Designing a minibinder for Rotaria kinesin light chain

Target, kinesin light chain from Rotaria: MALVIFQKHRPLDHPDLGIAHNSIGSVYGSLGEHDLAMEHFNLSLKIYKKSLPPEHPHVAMTLENMGLAHEDNDDLEQALVFYKKAASIFRHCLPLTHPRVIEIESDVQRILSSLK

Starting binder: MTVLEYLILRFIQFQEYARRKIREMRDKGSSTEEIVRMYLKARRRLYESIKDYFGGDEEAFLSFVDYVSRYVRQ

This is the structural model for those sequences.
């Protein structure tokens, strides 16, 4: 599954630096450095905006990571905003039965339940 | 051990290294540019050591890194 997806997803202008910033943002999140994590995630999105269509899987992955970072920071309303943005992109790019679509929809429902 | 399990393990080892190094560099006051440069160098070393599993397709490797990184966070 994962290898097949990775091999089939080869855009001509792959935004290597955007992927690096997304990864560094995730590292900062794991270190509890929320503001630094968000700074790097925003840099990633800025790079993607210049090099990728707005409804690209890399954009959705970074938005999902921003949702996770907000959830880890107990900012559930903002986490929901980012998860919904990511879900919208994944539904555009992938079949509804795809594991990523199912996972992000589950994340949205989990956050909605927590806000009650 | 399967190929996928091996690749995930290699990524976990790389991520643990990167996490420690980023913390050290941040504590030392390293710039964002220095941290990005260190991260790209370390990721390049990982790629070079496992690239045959991706048929030398660096974009496939980078997509794998993006996908797996979310599942190996704290």
């Amino acid at each position: 599954m994962a290898l097949v997806i990775f091999q089939k997803h080869r855009p001509l202008d792959h935004p290597d630096l955007g992927i690096a910033h997304n990864s560094i943002g995730s590292v900062y999140g794991s270190l509890g450095e929320h503001d630094l994590a968000m700074e790097h995630f925003n840099l990633s999105l800025k790079i993607y905006k210049k090099s990728l269509p707005p409804e690209h899987p890399h954009v959705a992955m970074t938005l999902e990571n921003m949702g996770l970072a907000h959830e880890d920071n107990d900012d559930l309303e903002q986490a929901l905003v980012f998860y919904k943005k990511a879900a919208s992109i994944f539904r555009h790019c992938l079949p509804l039965t795809h594991p990523r679509v199912i996972e992000i929809e589950s994340d949205v429902q989990r956050i909605l339940s927590s806000l009650k | 051990m399967t190929v996928l399990e091996y690749l995930i393990l290699r990524f976990i080892q790389f991520q643990e290294y990167a996490r420690r190094k980023i913390r050290e560099m941040r504590d030392k006051g390293s710039s964002t540019e220095e941290i990005v440069r260190m991260y790209l160098k370390a990721r390049r070393r990982l790629y070079e050591s496992i690239k045959d599993y991706f048929g030398g397709d660096e974009e496939a490797f980078l997509s794998f890194v993006d996908y797996v990184s979310r599942y190996v966070r704290q």

Every structure and every effect on binding here is a computed prediction, not a measurement.

Problem. Is S63R harmful or helpful to the starting binder?

Solution. Very harmful, the prediction suggests. The binder's S63, in helix 3, rests against target F6, whereas arginine finds no lasting partner and contacts elsewhere fall away. A long, charged side chain probably fits poorly here. The starting binder remains the working design, the best so far.

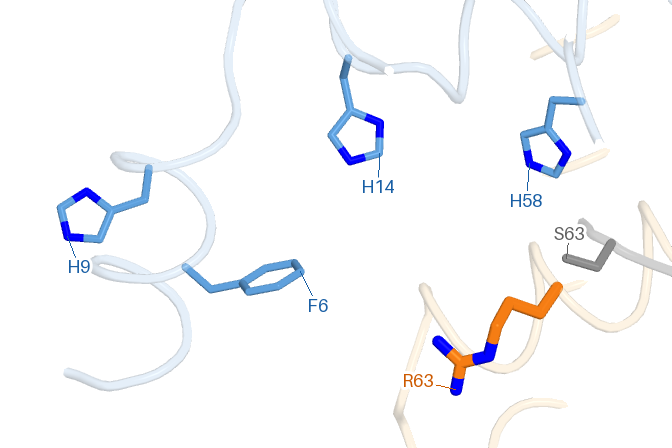
S63R near target F6, H9, H14 and H58, with the old side chain gray, the new one orange and target residues blue. In every panel, a dashed line is a polar contact in that particular model; the text counts only contacts that most of the models share.

Problem. Describe how Y39F, E59S and R73I together affect binding.

Solution. Decline, predicted to be large. In helix 2, phenylalanine keeps tyrosine's contacts with target A20, S23 and I24 but lacks the hydroxyl that hydrogen-bonds to S23. In helix 3, E59S gives up target H14, and R73I loses target L68 and a salt bridge to D72. Any of these losses could matter, and the set is dropped.

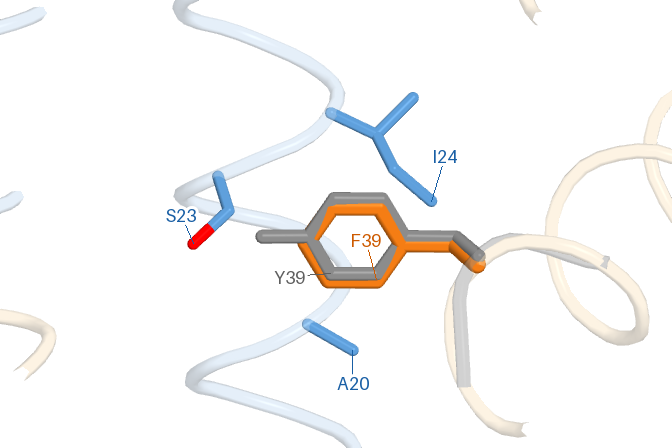
Y39F beside target A20, S23 and I24.

Problem. Say whether I35V hurts or helps binding.

Solution. It is predicted to help. Isoleucine in helix 2 only grazes target Y28, while the shorter valine settles against target I24, suggesting a better hydrophobic fit. The gain comes although the binder's E59 leaves target H14, its Y67 leaves target R100, and its R19 loses a hydrogen bond to the backbone of target S30. I35V joins the working design.

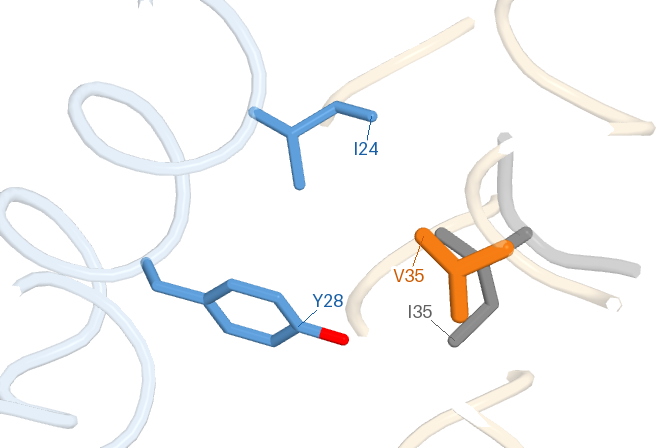
I35V with target I24 and Y28.

Problem. Determine whether the T32I variant retains, exceeds or falls short of the working design's binding.

Solution. It roughly retains it, as modelled. Threonine in helix 2 brushes target E39 and H40, and isoleucine lies more firmly against E39. The added contact brings no clear benefit, so the working design is unchanged.

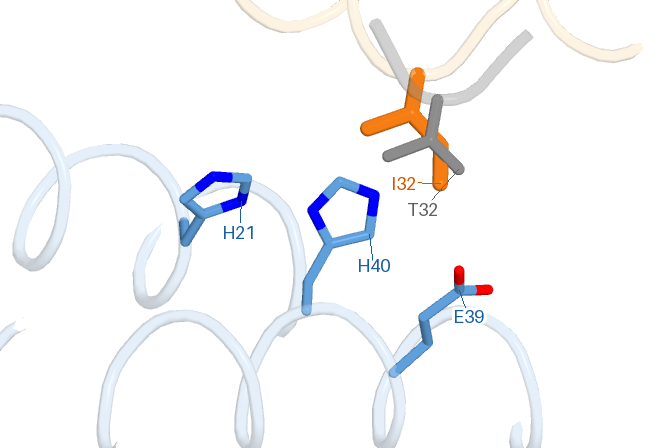
T32I near target H21, E39 and H40.

Problem. Say whether combining R43Q, E59L and A60W raises binding.

Solution. It doesn't; predicted binding falls sharply. Neutral glutamine in helix 2 loses arginine's salt bridge to target D16. In helix 3, leucine and tryptophan trade faint contacts for target P57 and H98, respectively, and the binder repositions. The lost charge pair or the new bulk may be responsible. None is kept.

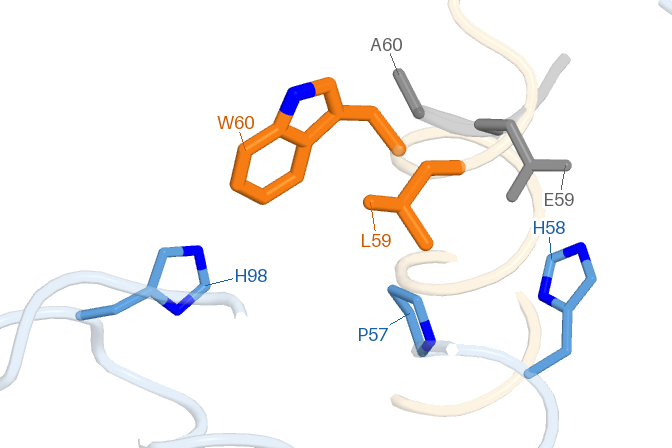
E59L and A60W with target P57, H58 and H98, the old binder overlaid on the new pose.

Problem. Should I expect L4F, R19D and A60I to boost binding?

Solution. No, expect a steep decline. In helix 1, the binder's R19 lies across target V27 and L31 and hydrogen-bonds to S30, but the short, acidic aspartate keeps only V27. Position 4 stays off the target, and A60I loses slight contact with target F6 and Q7. R19D is the likeliest cause, though it is not isolated, and the set is discarded.

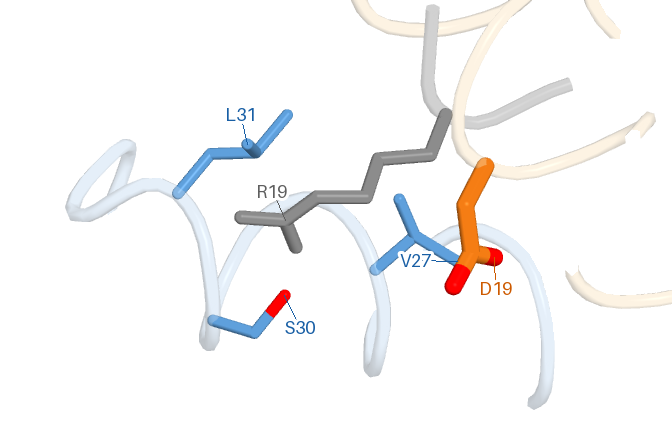
R19D beside target V27, S30 and L31.

Problem. Is the combination R26Q, G55D and D66E harmful or helpful?

Solution. Very harmful, apparently, though the predicted placement is too uncertain to read new contacts from. Beforehand, R26 in helix 1 forms a salt bridge with target E33, which glutamine cannot do. D66 in helix 3 hydrogen-bonds to target H58 and touches M61, while G55 sits in a loop without a partner. The cause is unresolved, and the working design stands.

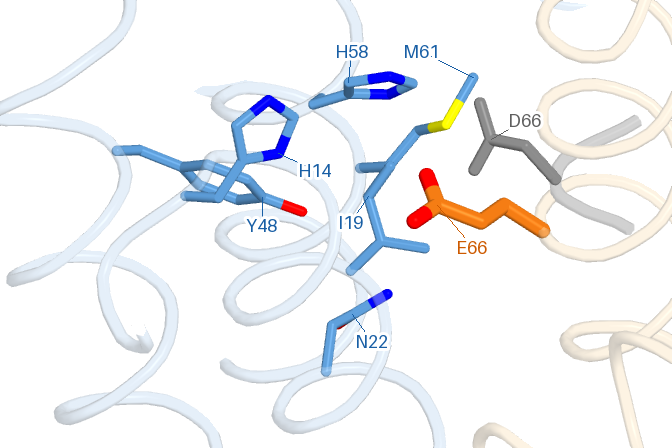
D66E amid target H14, I19, N22, Y48, H58 and M61.

Problem. Give a verdict on the effect of R26K, T32I and V65M on binding.

Solution. Improvement, by prediction. Lysine preserves the salt bridge to target E33 and also lies against Y28 and L36. The binder's I32 meets target E39 and H40, while its M65, in helix 3, has no partner. The binder sits differently, and its R19 regains the backbone bond to target S30. Since T32I alone changed little, lysine is a plausible but unproven contributor. All three are carried forward.

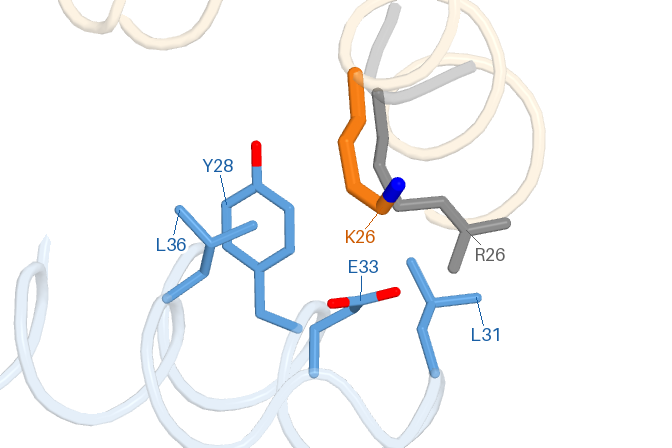
R26K with target Y28, L31, E33 and L36.

Problem. Say whether A18V, I22L and E58F together hurt or help binding.

Solution. They help, according to the prediction. In helix 1, valine firms up alanine's faint contact with target V27, and leucine keeps isoleucine's hold on target I24, V27 and Y28. In helix 3, phenylalanine skims target D16 and removes a negative charge near that acid. Better hydrophobic fit or less repulsion could outweigh the contacts lost elsewhere, including the binder's K26 with target Y28. All three enter the working design.

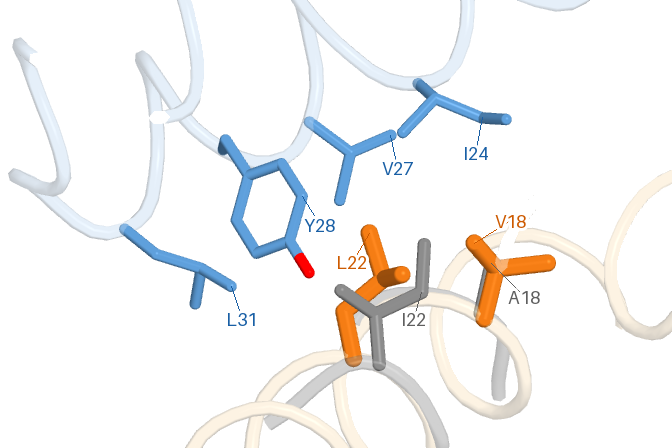
I22L and A18V against target I24, V27, Y28 and L31.

Problem. Does a design with L22M, L40F and L62R retain, exceed or fall short of the working design's binding?

Solution. It is computed to fall far short. Methionine keeps leucine's partners, F40 in helix 2 presses closer to target D16, L17 and A20, and R62 in helix 3 forms a salt bridge with target D16. The binder's V18 does lose target V27, but the contacts hardly explain so large a drop. The set is rejected.

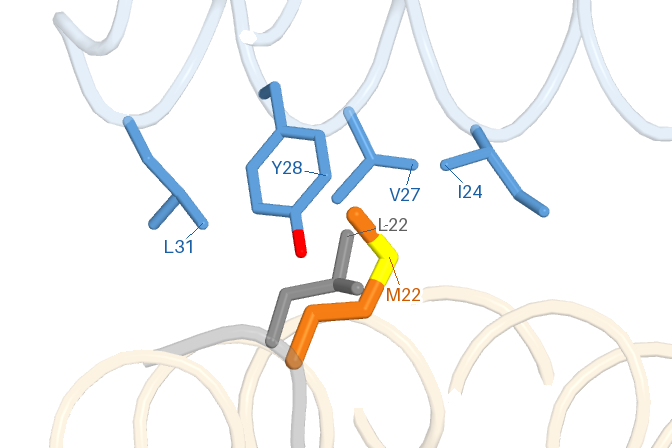
L22M with target I24, V27, Y28 and L31.

Problem. Say whether V18S, L22V and L40V together raise binding.

Solution. They don't; they are predicted to lower it greatly. Polar serine only grazes target V27, valine at 22 no longer reaches target I24, and position 40 stays in weak contact. The binder's R19 also slips off target V27. Although the binder's V36 picks up target I24, thinner cover of this hydrophobic patch probably costs more. Nothing is carried forward.

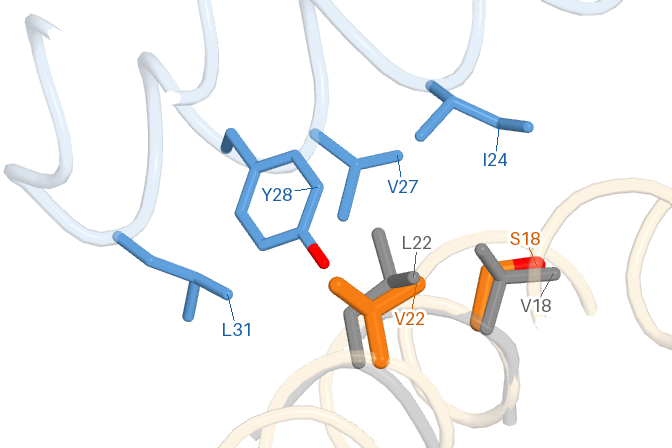
L22V and V18S near target I24, V27, Y28 and L31.

Problem. Should I expect K26Y, F58V and R73K to boost binding?

Solution. No, expect a large decline. Tyrosine keeps target L36 but forfeits the salt bridge to E33. F58V loses a light touch on target D16, and R73K swaps target L68 for S30 as the binder moves. The missing charge pair is a reasonable suspect, and the working design stays.

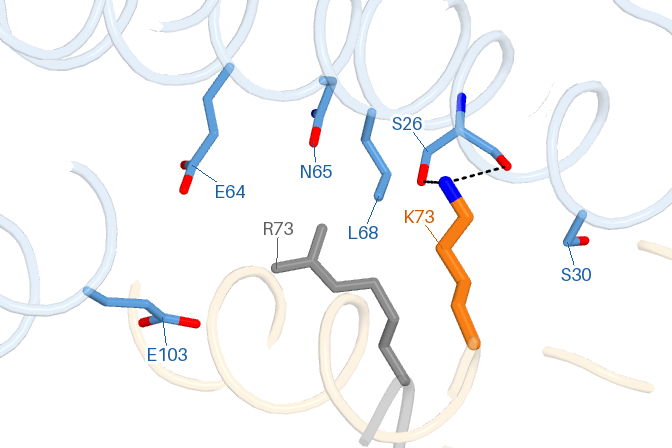
R73K among target S26, S30, E64, N65, L68 and E103.

Problem. Is R73Q harmful or helpful?

Solution. Neither, apparently, since predicted binding is about level. Arginine near the end of helix 3 leans on target L68, and glutamine holds nothing consistently. That contact seems dispensable, but with no gain the replacement is set aside.

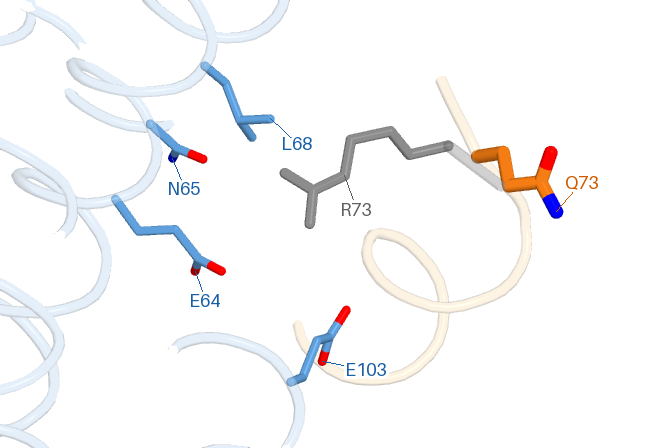
R73Q near target E64, N65, L68 and E103.

Problem. Sum up what L22V, K26Y and D57Y do to binding.

Solution. Decline, and a severe one as modelled. Valine again lets go of target I24, and tyrosine at 26 again loses target E33. Loop position 57 has no partner either way. Both losses in helix 1 echo earlier poor designs, but their shares cannot be separated. The set is dropped.

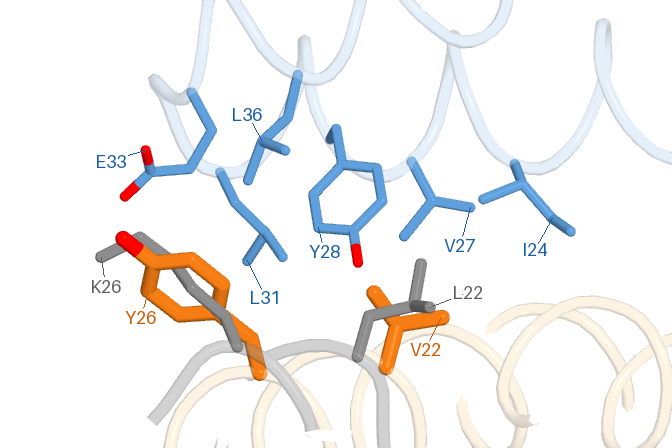
L22V and K26Y with target I24, V27, Y28, L31, E33 and L36.

Problem. Say whether V18F, L22V and L40N together hurt or help binding.

Solution. They are predicted to hurt badly. Phenylalanine spreads over target S23, I24 and V27, valine at 22 misses I24, and asparagine only brushes target D16 and A20. The binder moves, its I32 leaving target E39 and L43 and its Y39 leaving target I24. The large ring may be displacing helix 2, so the extra coverage could come at a price. None is kept.

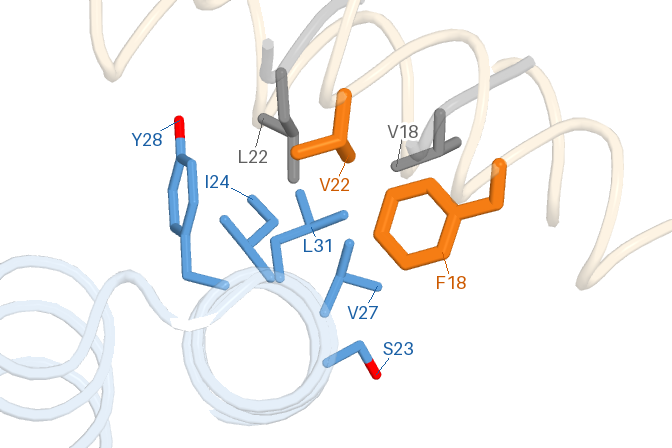
L22V and V18F beside target S23, I24, V27, Y28 and L31.

Problem. Determine whether a design with Q15L, R37K and S69A retains, exceeds or falls short of the working design's binding.

Solution. It is expected to retain it. Leucine in helix 1 skims target V27 just as glutamine does, and positions 37 and 69, in helices 2 and 3, stay off the target. A salt bridge appears between the binder's R70 and target E103 without evident benefit. The working design is unchanged.

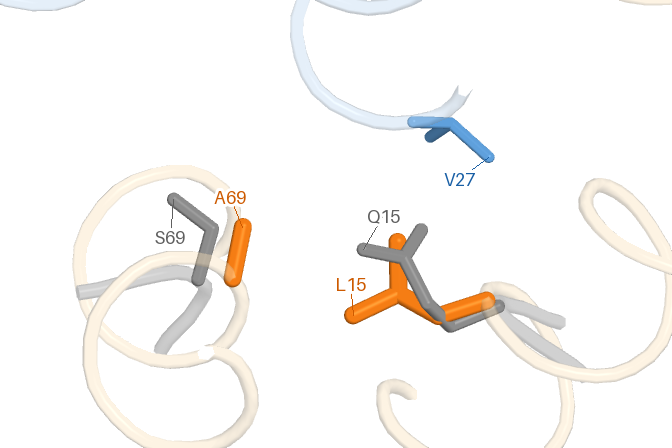
Q15L and S69A, with target V27.

Problem. Say whether L22F, R23W and D57V together raise binding.

Solution. They don't; predicted binding is lower. Phenylalanine keeps target I24, V27 and Y28. Tryptophan in helix 1 grazes target L31, as arginine does, along with E33, and position 57 remains unengaged. The contacts show no clear cause, though the rings may fit less comfortably. The set is discarded.

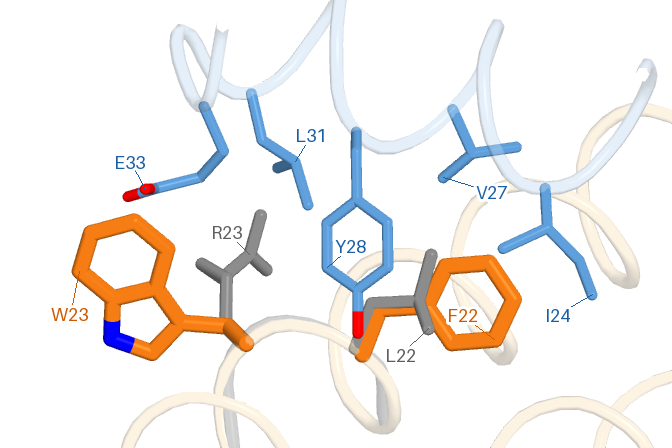
L22F and R23W with target I24, V27, Y28, L31 and E33.

Problem. Should I expect Q15I to boost binding?

Solution. No, expect little change. Isoleucine, like glutamine and leucine, only grazes target V27, so the position seems too peripheral to reward hydrophobicity. The binder's R70 gains a salt bridge to target E103 and its R73 a hydrogen bond to target N65, to no clear advantage. Q15I is not kept.

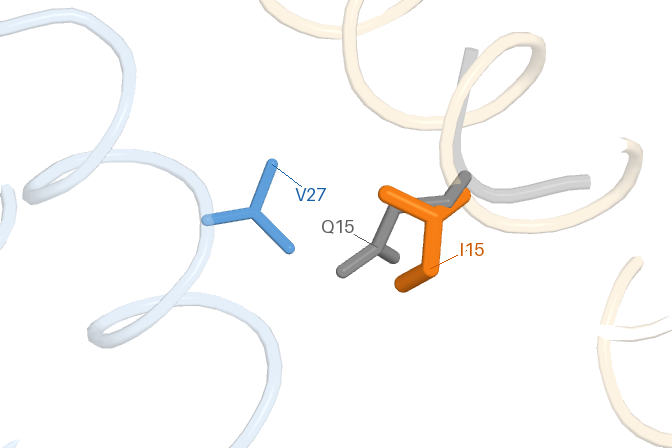
Q15I beside target V27.

The best design carries A18V, I22L, R26K, T32I, I35V, E58F and V65M. It is predicted to bind far better than the starting binder, with a confidently modelled interface.

Final binder: MTVLEYLILRFIQFQEYVRRKLREMKDKGSSIEEVVRMYLKARRRLYESIKDYFGGDFEAFLSFMDYVSRYVRQ

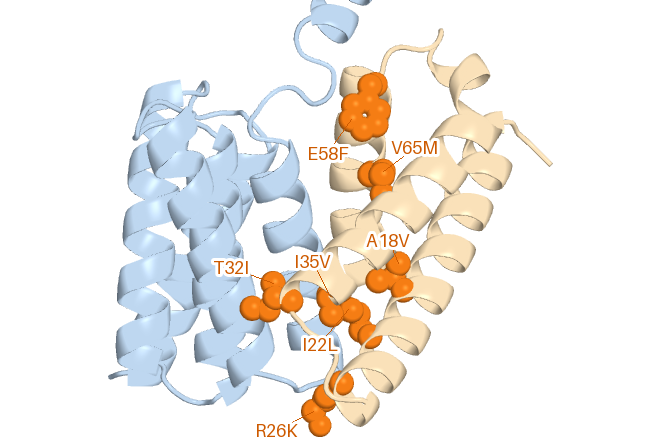
The final complex, with the target pale blue, the binder pale orange and side chains that differ from the start as orange spheres.

The predictions favor moderately sized hydrophobic side chains over the target's I24, V27 and Y28, supplied by the binder's V18, L22 and V35. Around that patch they favor the binder's Y39 hydrogen-bonding to target S23, its R19 reaching target S30 and L31, and positive charges at binder positions 26 and 43 facing target E33 and D16. The binder's I32 against target E39 and L43, and its D66 against target M61, extend the interface, while binder positions 15 and 73 tolerate some change.

The predictions argue against arginine at binder position 63. More tentatively, because these replacements came in groups, they disfavor shortening L22, putting a polar or bulky residue at 18, removing the hydroxyl of Y39, or losing the positive charge at 19, 26 or 43. Extra contacts alone do not reliably improve predicted binding.